How can a small protein grip a greasy helical surface while accommodating the charges around its edge? That is the problem posed by this site on the 10 kDa chaperonin of Bradyrhizobium, where leucine, valine and methionine side chains lie among lysine, arginine and acidic residues. All structures and binding outcomes described here are computed, not measured.

The target sequence is: MARVAVLEELSKAANPKLALKMKVGDLSKVSLMSNRVLVGIYIAPEKTKGGIIRTTGSLKEDVFQACVGLVLKKGATAFQDEPESNTFFHGQNVEDGDWVVFRPGDARRVQINGVDCRFIEDVLIDMVIDDPEIVTHDGK

The starting design, a 66-residue minibinder, is: SEMERQRREYREERRALARAAEEFLERYRASPDYDPEVEREHQAEIAEAFEYLRRLFESEMAEIAQ

Predicted complex (target, then binder):
């Protein structure tokens, strides 16, 4: 019997965004409350761009310290100005499919279909980036 | 628009999956353990992966249209 490993290998080799999207699956029936954002955690591949294999300990630390994620879905009021609380985004917006950076301690951990995810308020998103591999932890 | 962005992403995702599939099959065909029956199974799994991606895209488009 063929294994499902081919699907996972193909999506991971294609790119990390596609791997997260295909593994987490259909979120059309998932509704996020208020200004919450659901992100799927970026895990750097076992090999770097230069083909250097990372150690097993380094990969486990990356999961624990993860601060980069793919926006999978956002709540209906996410990134909308809230003058009553003096919250303004100044025209900045975050869309599904964007890579974002946040502080690990600011997010709630949750797993969806085996994907490590984080659930976080819109105001606690620190950055939007094009390439998740540009982010490294403090000296780790 | 959001629909146009999702269509562009879907096309890019399909191309990336196609490149990954081609590379996977080339590596397998060069394997010392190559078996044509196993390759047929891999090709079927690749077809299923493309179908799964298409269904995800259609679900996203249906949600946006609401």
């Amino acid at each position: 019997m063929a294994r499902v490993a081919v699907l996972e290998e193909l999506s991971k080799a294609a790119n990390p965004k596609l791997a997260l999207k295909m593994k987490v699956g259909d979120l059309s029936k998932v509704s996020l409350m208020s200004n919450r954002v659901l992100v799927g955690i970026y895990i750097a591949p076992e090999k770097t761009k230069g083909g250097i294999i990372r150690t097993t300990g380094s990969l486990k630390e990356d999961v624990f310290q993860a601060c980069v994620g793919l926006v999978l879905k956002k709540g209906a009021t996410a990134f909308q100005d809230e003058p009553e609380s003096n919250t303004f985004f100044h025209g900045q917006n975050v869309e599904d499919g964007d890579w974002v950076v946040f502080r690990p301690g600011d997010a709630r951990r949750v797993q969806i279909n085996g994907v490590d995810c984080r659930f976080i308020e819109d105001v606690l998103i620190d950055m939007v980036i094009d390439d998740p591999e540009i982010v490294t932890h403090d000296g780790k | 628009s959001e629909m146009e962005r999702q269509r562009r992403e879907y096309r890019e995702e399909r191309r990336a999956l196609a490149r990954a599939a081609e590379e996977f099959l080339e590596r397998y065909r060069a394997s010392p353990d190559y078996d044509p029956e196993v390759e047929r199974e891999h090709q079927a799994e690749i077809a299923e992966a493309f179908e799964y991606l298409r269904r995800l895209f259609e679900s996203e488009m249906a949600e946006i249209a609401q």

The binder presents two helices. On the first, Leu17, Ala20 and Phe24 gather around target Leu10. The second runs from target Val6 past Met22 to the loop holding Gly25, Asp26 and Ser28. Each round alters the best design so far, called the template, and is judged against it.

Round 1 makes Glu63Gln near the end of the second helix, where the glutamate rests against target Ser28 and forms a salt bridge with Lys73. The substitution is predicted to be neutral, so the template stays. Glutamine keeps the Ser28 contact without the bridge, suggesting that this charge pair contributes little.

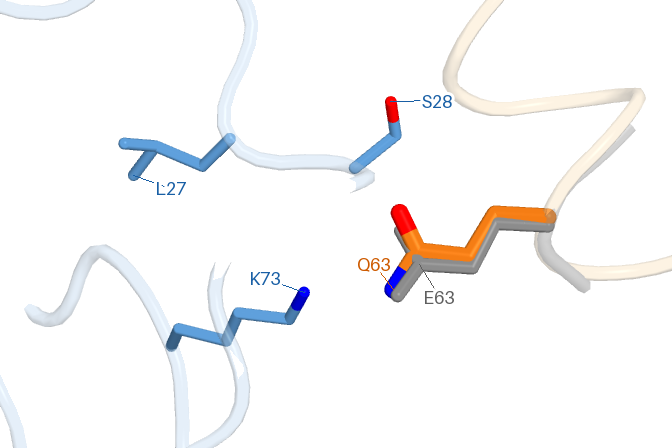
Glu63Gln is shown with the old side chain in gray, the new one in orange, and target Leu27, Ser28 and Lys73 in blue. The close-ups each come from a single predicted structure, whose polar contacts are dashed; the text goes by what most predictions agree on, which may be fewer bonds.

Round 2 combines Ala49Leu and Leu53Lys on the second helix. The alanine grazes target Leu7 and Met22, and the leucine grazes Leu18 and Met22. This variant ranks far lower and has no reliable binding pose. Added bulk or a charge beside hydrophobic residues could be responsible, but the effects cannot be separated.

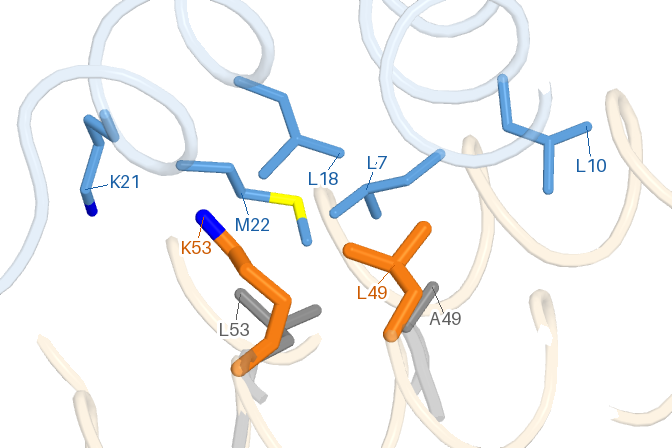
Ala49Leu and Leu53Lys are overlaid on the template's pose near target Leu7, Leu18 and Met22.

Round 3 tries Glu13Thr on the first helix, replacing a residue that lies against target Leu18 and pairs with Lys21. The result is a much poorer predicted binder that cannot be placed with confidence. Threonine removes the negative charge and branches at its beta carbon, which helices tend to disfavor; either may matter.

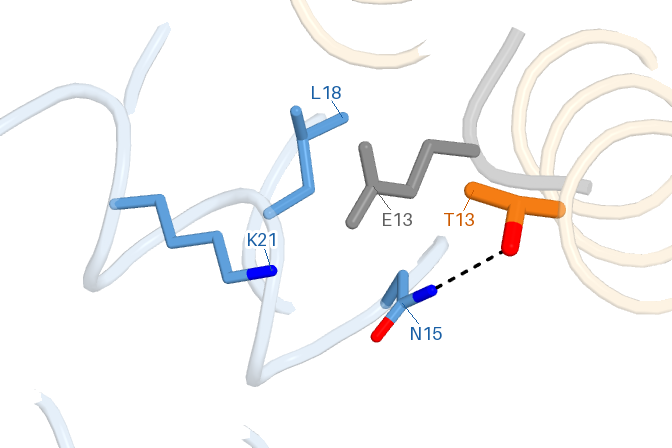
Glu13Thr appears beside target Asn15, Leu18 and Lys21.

Round 4 pairs Ala21Ser, on the first helix, with Leu53Tyr. The alanine lightly touches target Leu10, as the leucine does Leu18 and Met22. The pair scores far below the template, and its placement is uncertain. A hydroxyl near Leu10 or a large ring near Met22 may fit poorly.

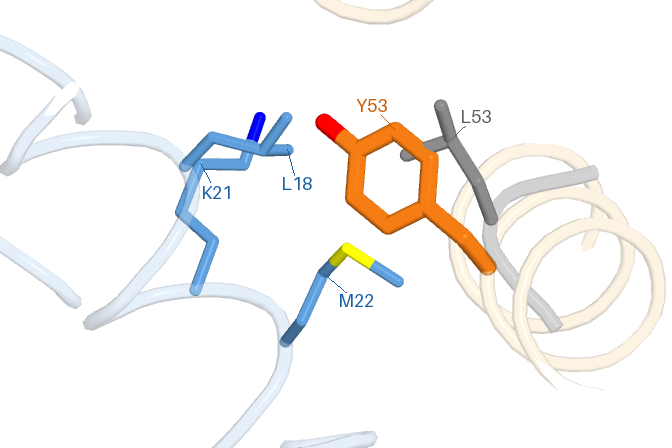
Leu53Tyr is overlaid on the template's pose with target Leu18, Lys21 and Met22.

Round 5 introduces His42Met and Ile46Phe on the second helix, where histidine skims target Val6 and isoleucine fits against Leu10. Together they are predicted to be strongly deleterious. No dependable complex emerges, so crowding of Leu10 by the phenyl ring is only one possibility.

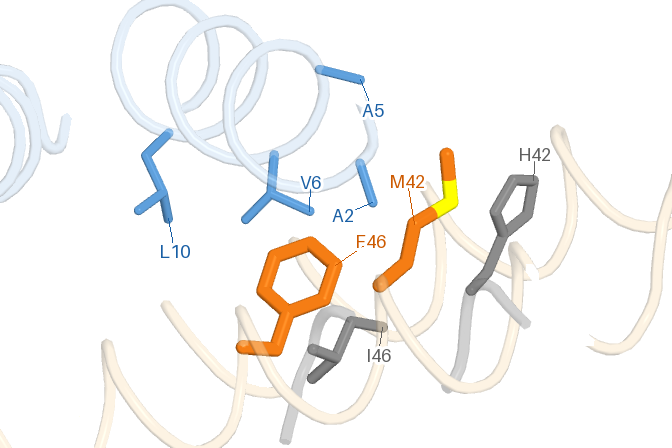
His42Met and Ile46Phe are drawn with target Ala2, Ala5, Val6 and Leu10.

Round 6 makes Glu41Val at a second-helix position with no consistent target contact. The design ranks much lower and lacks a trustworthy pose. The contacts do not explain this, although valine is generally a weaker helix former than glutamate.

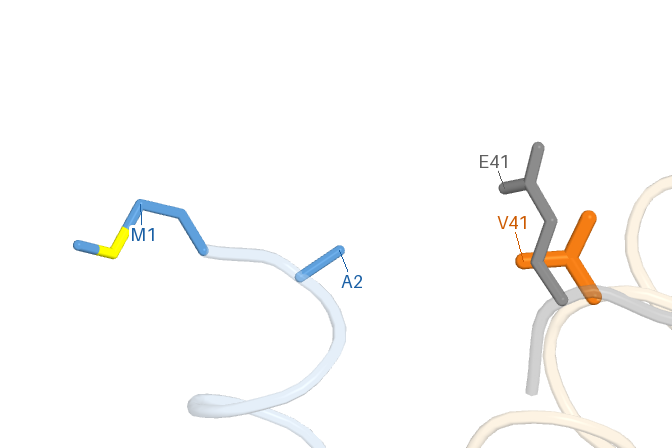
Glu41Val is shown near target Met1 and Ala2.

Round 7 tests Ile46Met alone, changing a side chain that sits against target Leu10. The modelled interface deteriorates sharply, leaving no well-defined arrangement. Both residues are hydrophobic and similar in size, so this spot may need the compact, branched shape of isoleucine.

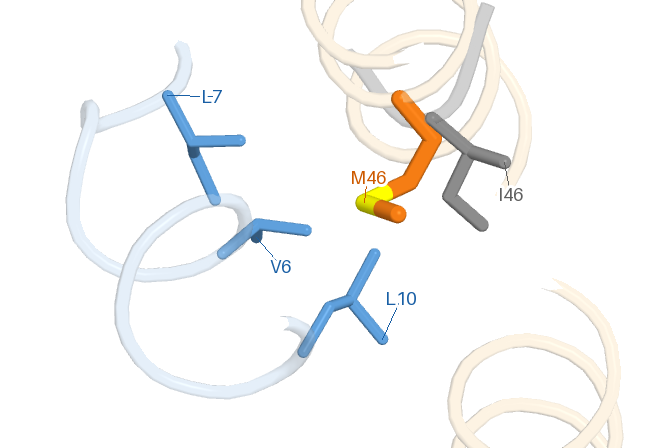
Ile46Met is overlaid on the template's pose beside target Val6, Leu7 and Leu10.

Round 8 makes Ala21Leu, enlarging a binder residue that only brushes target Leu10. It scores far below the template, with no credible pose. A light contact need not mean spare room, and leucine may crowd either the target or the binder's own helices.

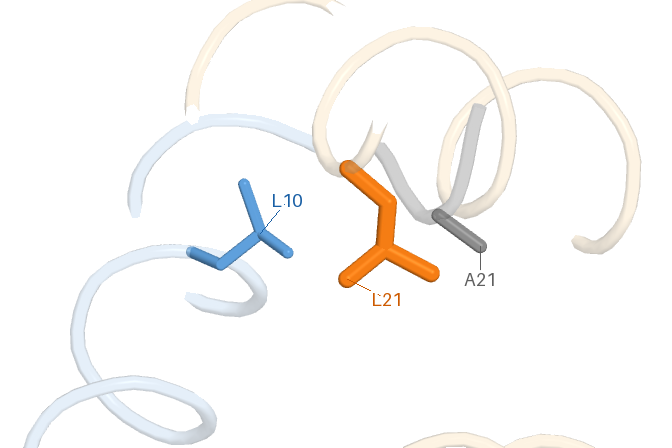
Ala21Leu is drawn next to target Leu10.

Round 9 tries Tyr52His on the second helix. The tyrosine lies against target Met22 and hydrogen-bonds to its backbone. The variant ranks higher and becomes the template. Histidine preserves both interactions, while binder Leu17 and Ala20 lose their respective contacts with target Leu18 and Ala14. The smaller ring may fit more comfortably, but the contacts alone do not account for the gain.

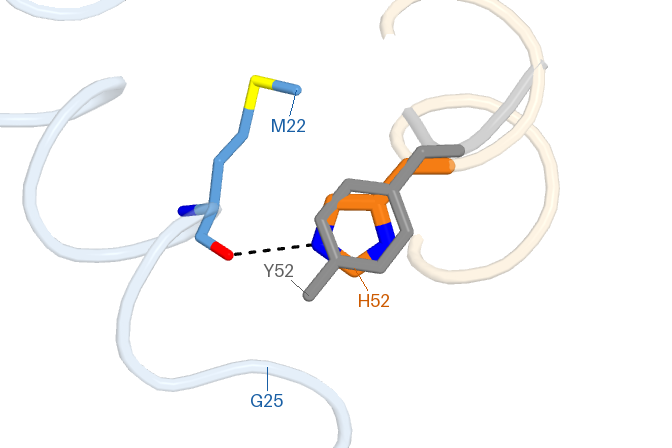
Tyr52His appears with target Met22 and Gly25.

Round 10 combines Glu13Lys and His52Asn. The glutamate meets target Leu18 and bridges to Lys21, and the histidine touches Met22 and bonds to its backbone. This is a far poorer predicted binder, with no convincing placement. Repulsion between the new lysine and target Lys21 is plausible, though losing the ring at position 52 may also hurt.

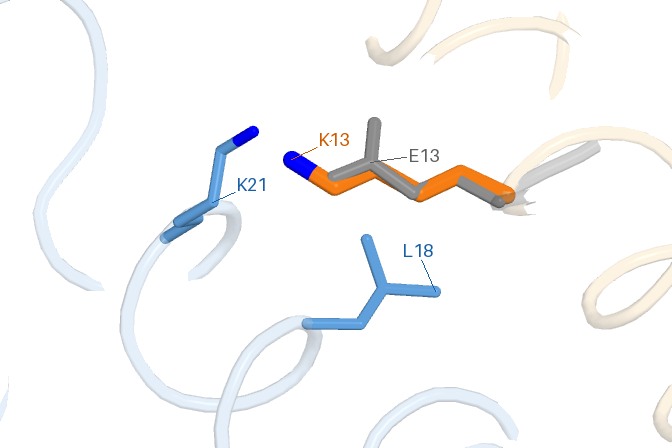
Glu13Lys is overlaid on the template's pose near target Leu18 and Lys21.

Round 11 makes His42Tyr, where the template's histidine now rests on target Val6. The modelled interface improves, and the substitution is kept. Tyrosine covers target Arg3, Val4 and Val6 and hydrogen-bonds to the Val4 backbone. Its longer reach probably suits this loop, where backbone groups are more available than in a helix.

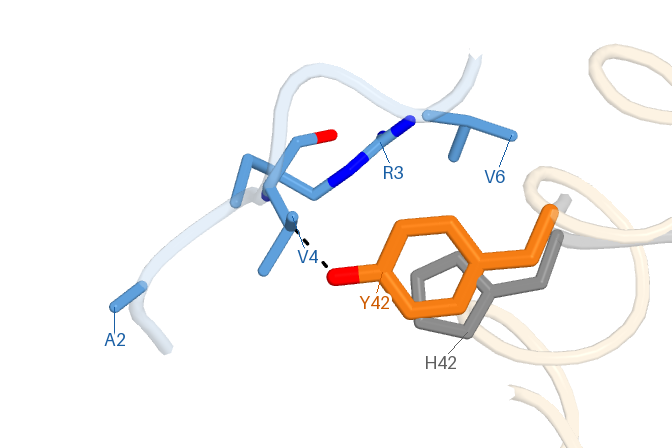
His42Tyr is shown among target Ala2, Arg3, Val4 and Val6.

Round 12 pairs His52Trp with Glu60Tyr on the second helix. The histidine holds target Met22 through packing and a backbone hydrogen bond, and the glutamate forms a salt bridge with Lys21. The design ranks far lower. Tryptophan touches target Lys21 and Met22 without the hydrogen bond, and tyrosine trades the bridge for contact with target Asp96. The binder shifts: its Phe24 and Ile46 leave target Leu10, and its Arg5 approaches the like-charged target Lys17. Bulky rings replacing polar anchors may have displaced it.

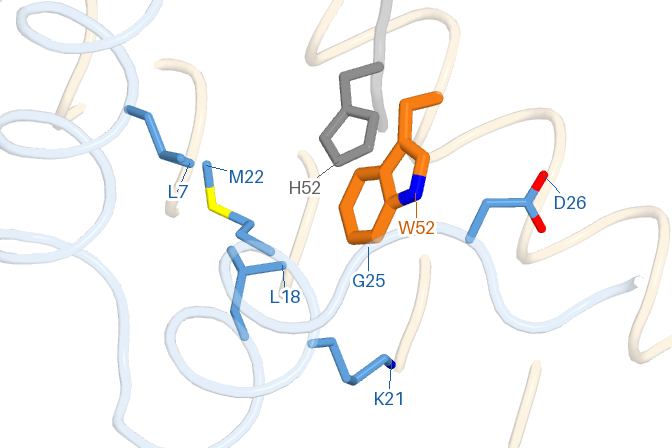
His52Trp is drawn with target residues including Lys21, Met22 and Gly25.

Round 13 makes Glu9Asp on the binder's first helix, shortening a side chain that just reaches target Lys17. It ranks about level with the template and is not adopted. Aspartate makes no lasting contact, so that faint interaction seems dispensable.

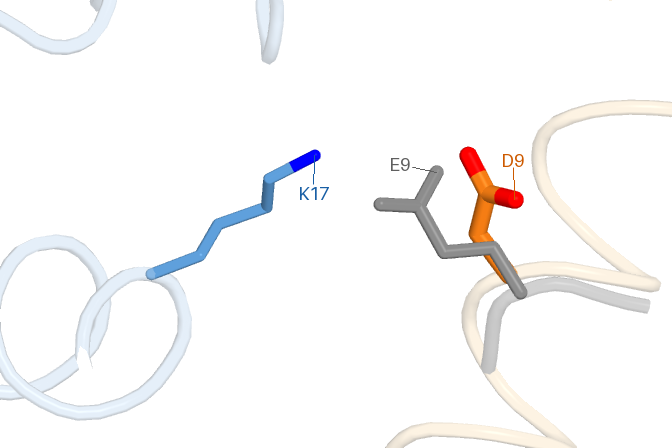
Glu9Asp appears beside target Lys17.

Round 14 combines Glu13Asp and Ala49Thr. The glutamate still engages target Leu18 and Lys21, while the alanine skims Leu7 and Met22. The pair is predicted to be beneficial, and both enter the template. Aspartate keeps the Leu18 contact but loses the salt bridge, threonine settles against Leu7, and binder Leu53 closes onto Met22. Modest filling of a gap may help, though neither change is isolated. Since the bridge can be spared here, its loss alone probably does not explain round 3.

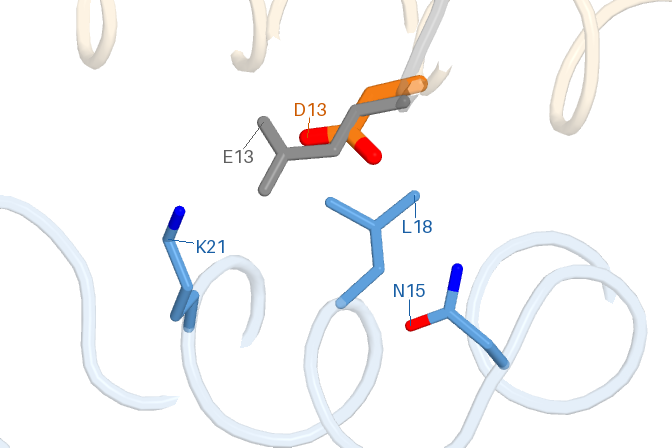
Glu13Asp is shown with target Asn15, Leu18 and Lys21.

Round 15 introduces Tyr42Thr and Glu45Ile on the second helix. The tyrosine covers target Arg3, Val4 and Val6, hydrogen-bonding to Arg3 and the Val4 backbone; the glutamate bridges to Arg3 and touches Val6. The variant scores below the template. Threonine merely grazes target Met1, and isoleucine leans on Arg3 and Val6. Binder Glu48 takes up a bridge to Arg3, apparently without making up for the lost interactions.

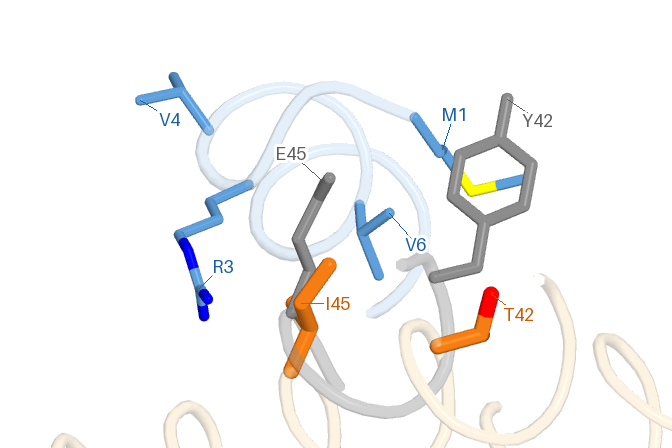
Tyr42Thr and Glu45Ile appear with target Met1, Arg3, Val4 and Val6.

Round 16 makes Leu53Gln and Phe57Tyr on the second helix. The leucine rests against target Met22, and the phenylalanine has no persistent target contact. This is a better predicted binder and becomes the template. Glutamine still meets Met22, while tyrosine remains off the interface. Binder Asp13 gains a hydrogen bond to target Asn15, and binder Leu17 reaches Met22. The benefit may come from a subtle resettling of the helices, which cannot be assigned to either substitution.

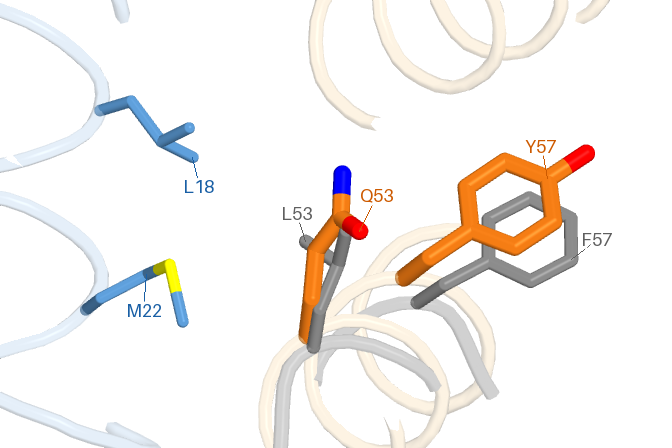
Leu53Gln and Phe57Tyr are drawn with target Leu18 and Met22.

Round 17 tries Tyr42His, replacing the ring that spans target Arg3, Val4 and Val6 and bonds to the Val4 backbone. The modelled interface deteriorates, so tyrosine stays. Histidine only brushes target Met1 and Val6, and binder Glu41 and Glu45 lose their bridges to Arg3. Together with round 11, this suggests that tyrosine helps organize the target's N-terminal loop.

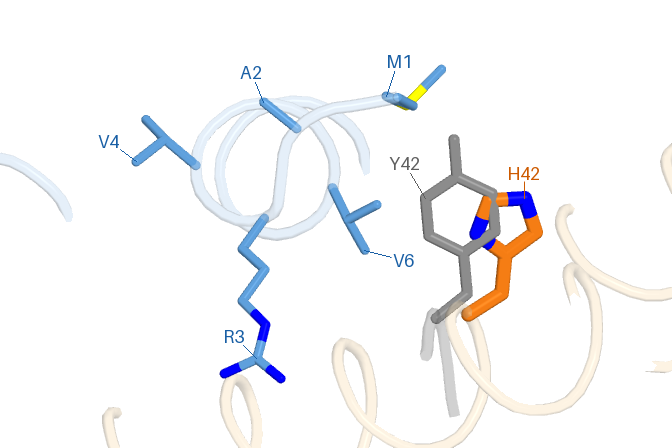
Tyr42His is shown near target Met1, Arg3, Val4 and Val6.

The best design is the template from round 16, which ranks far higher than the start and has a confidently predicted interface. It carries Glu13Asp, His42Tyr, Ala49Thr, Tyr52His, Leu53Gln and Phe57Tyr.

Its sequence is: SEMERQRREYREDRRALARAAEEFLERYRASPDYDPEVEREYQAEIAETFEHQRRLYESEMAEIAQ

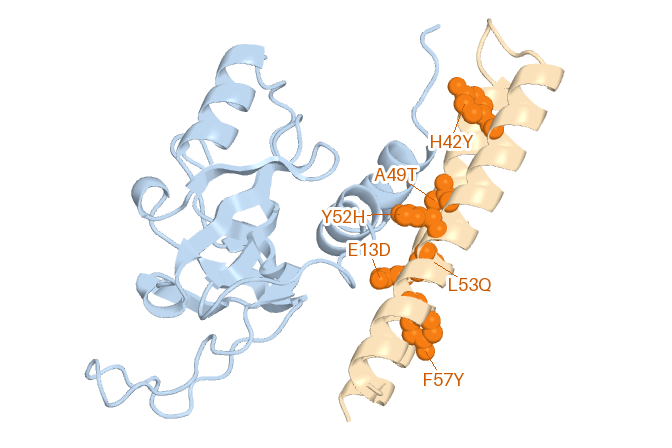
The final complex shows the target in pale blue and the binder in pale orange, with side chains that differ from the start as orange spheres.

For this target, the predictions favor a closely fitted hydrophobic center with a hydrogen-bonding ring on either side. Binder Leu17, Ala20, Phe24 and Ile46 surround target Leu10, with isoleucine preferred at 46 and alanine at nearby 21. On one side, binder Tyr42 bonds to the target Val4 backbone, while binder Glu41 and Glu45 pair with target Arg3. On the other, binder His52 bonds to the target Met22 backbone.

Less certainly, because the evidence comes largely from paired changes, the predictions favor acids at binder positions 13 and 60, a modest side chain such as threonine at 49, and glutamine at 53 together with tyrosine at 57. The charge at 63 appears optional. They discourage extra bulk at the center, replacing Tyr42 with something smaller, valine at 41, threonine or lysine at 13, and large rings introduced together at 52 and 60.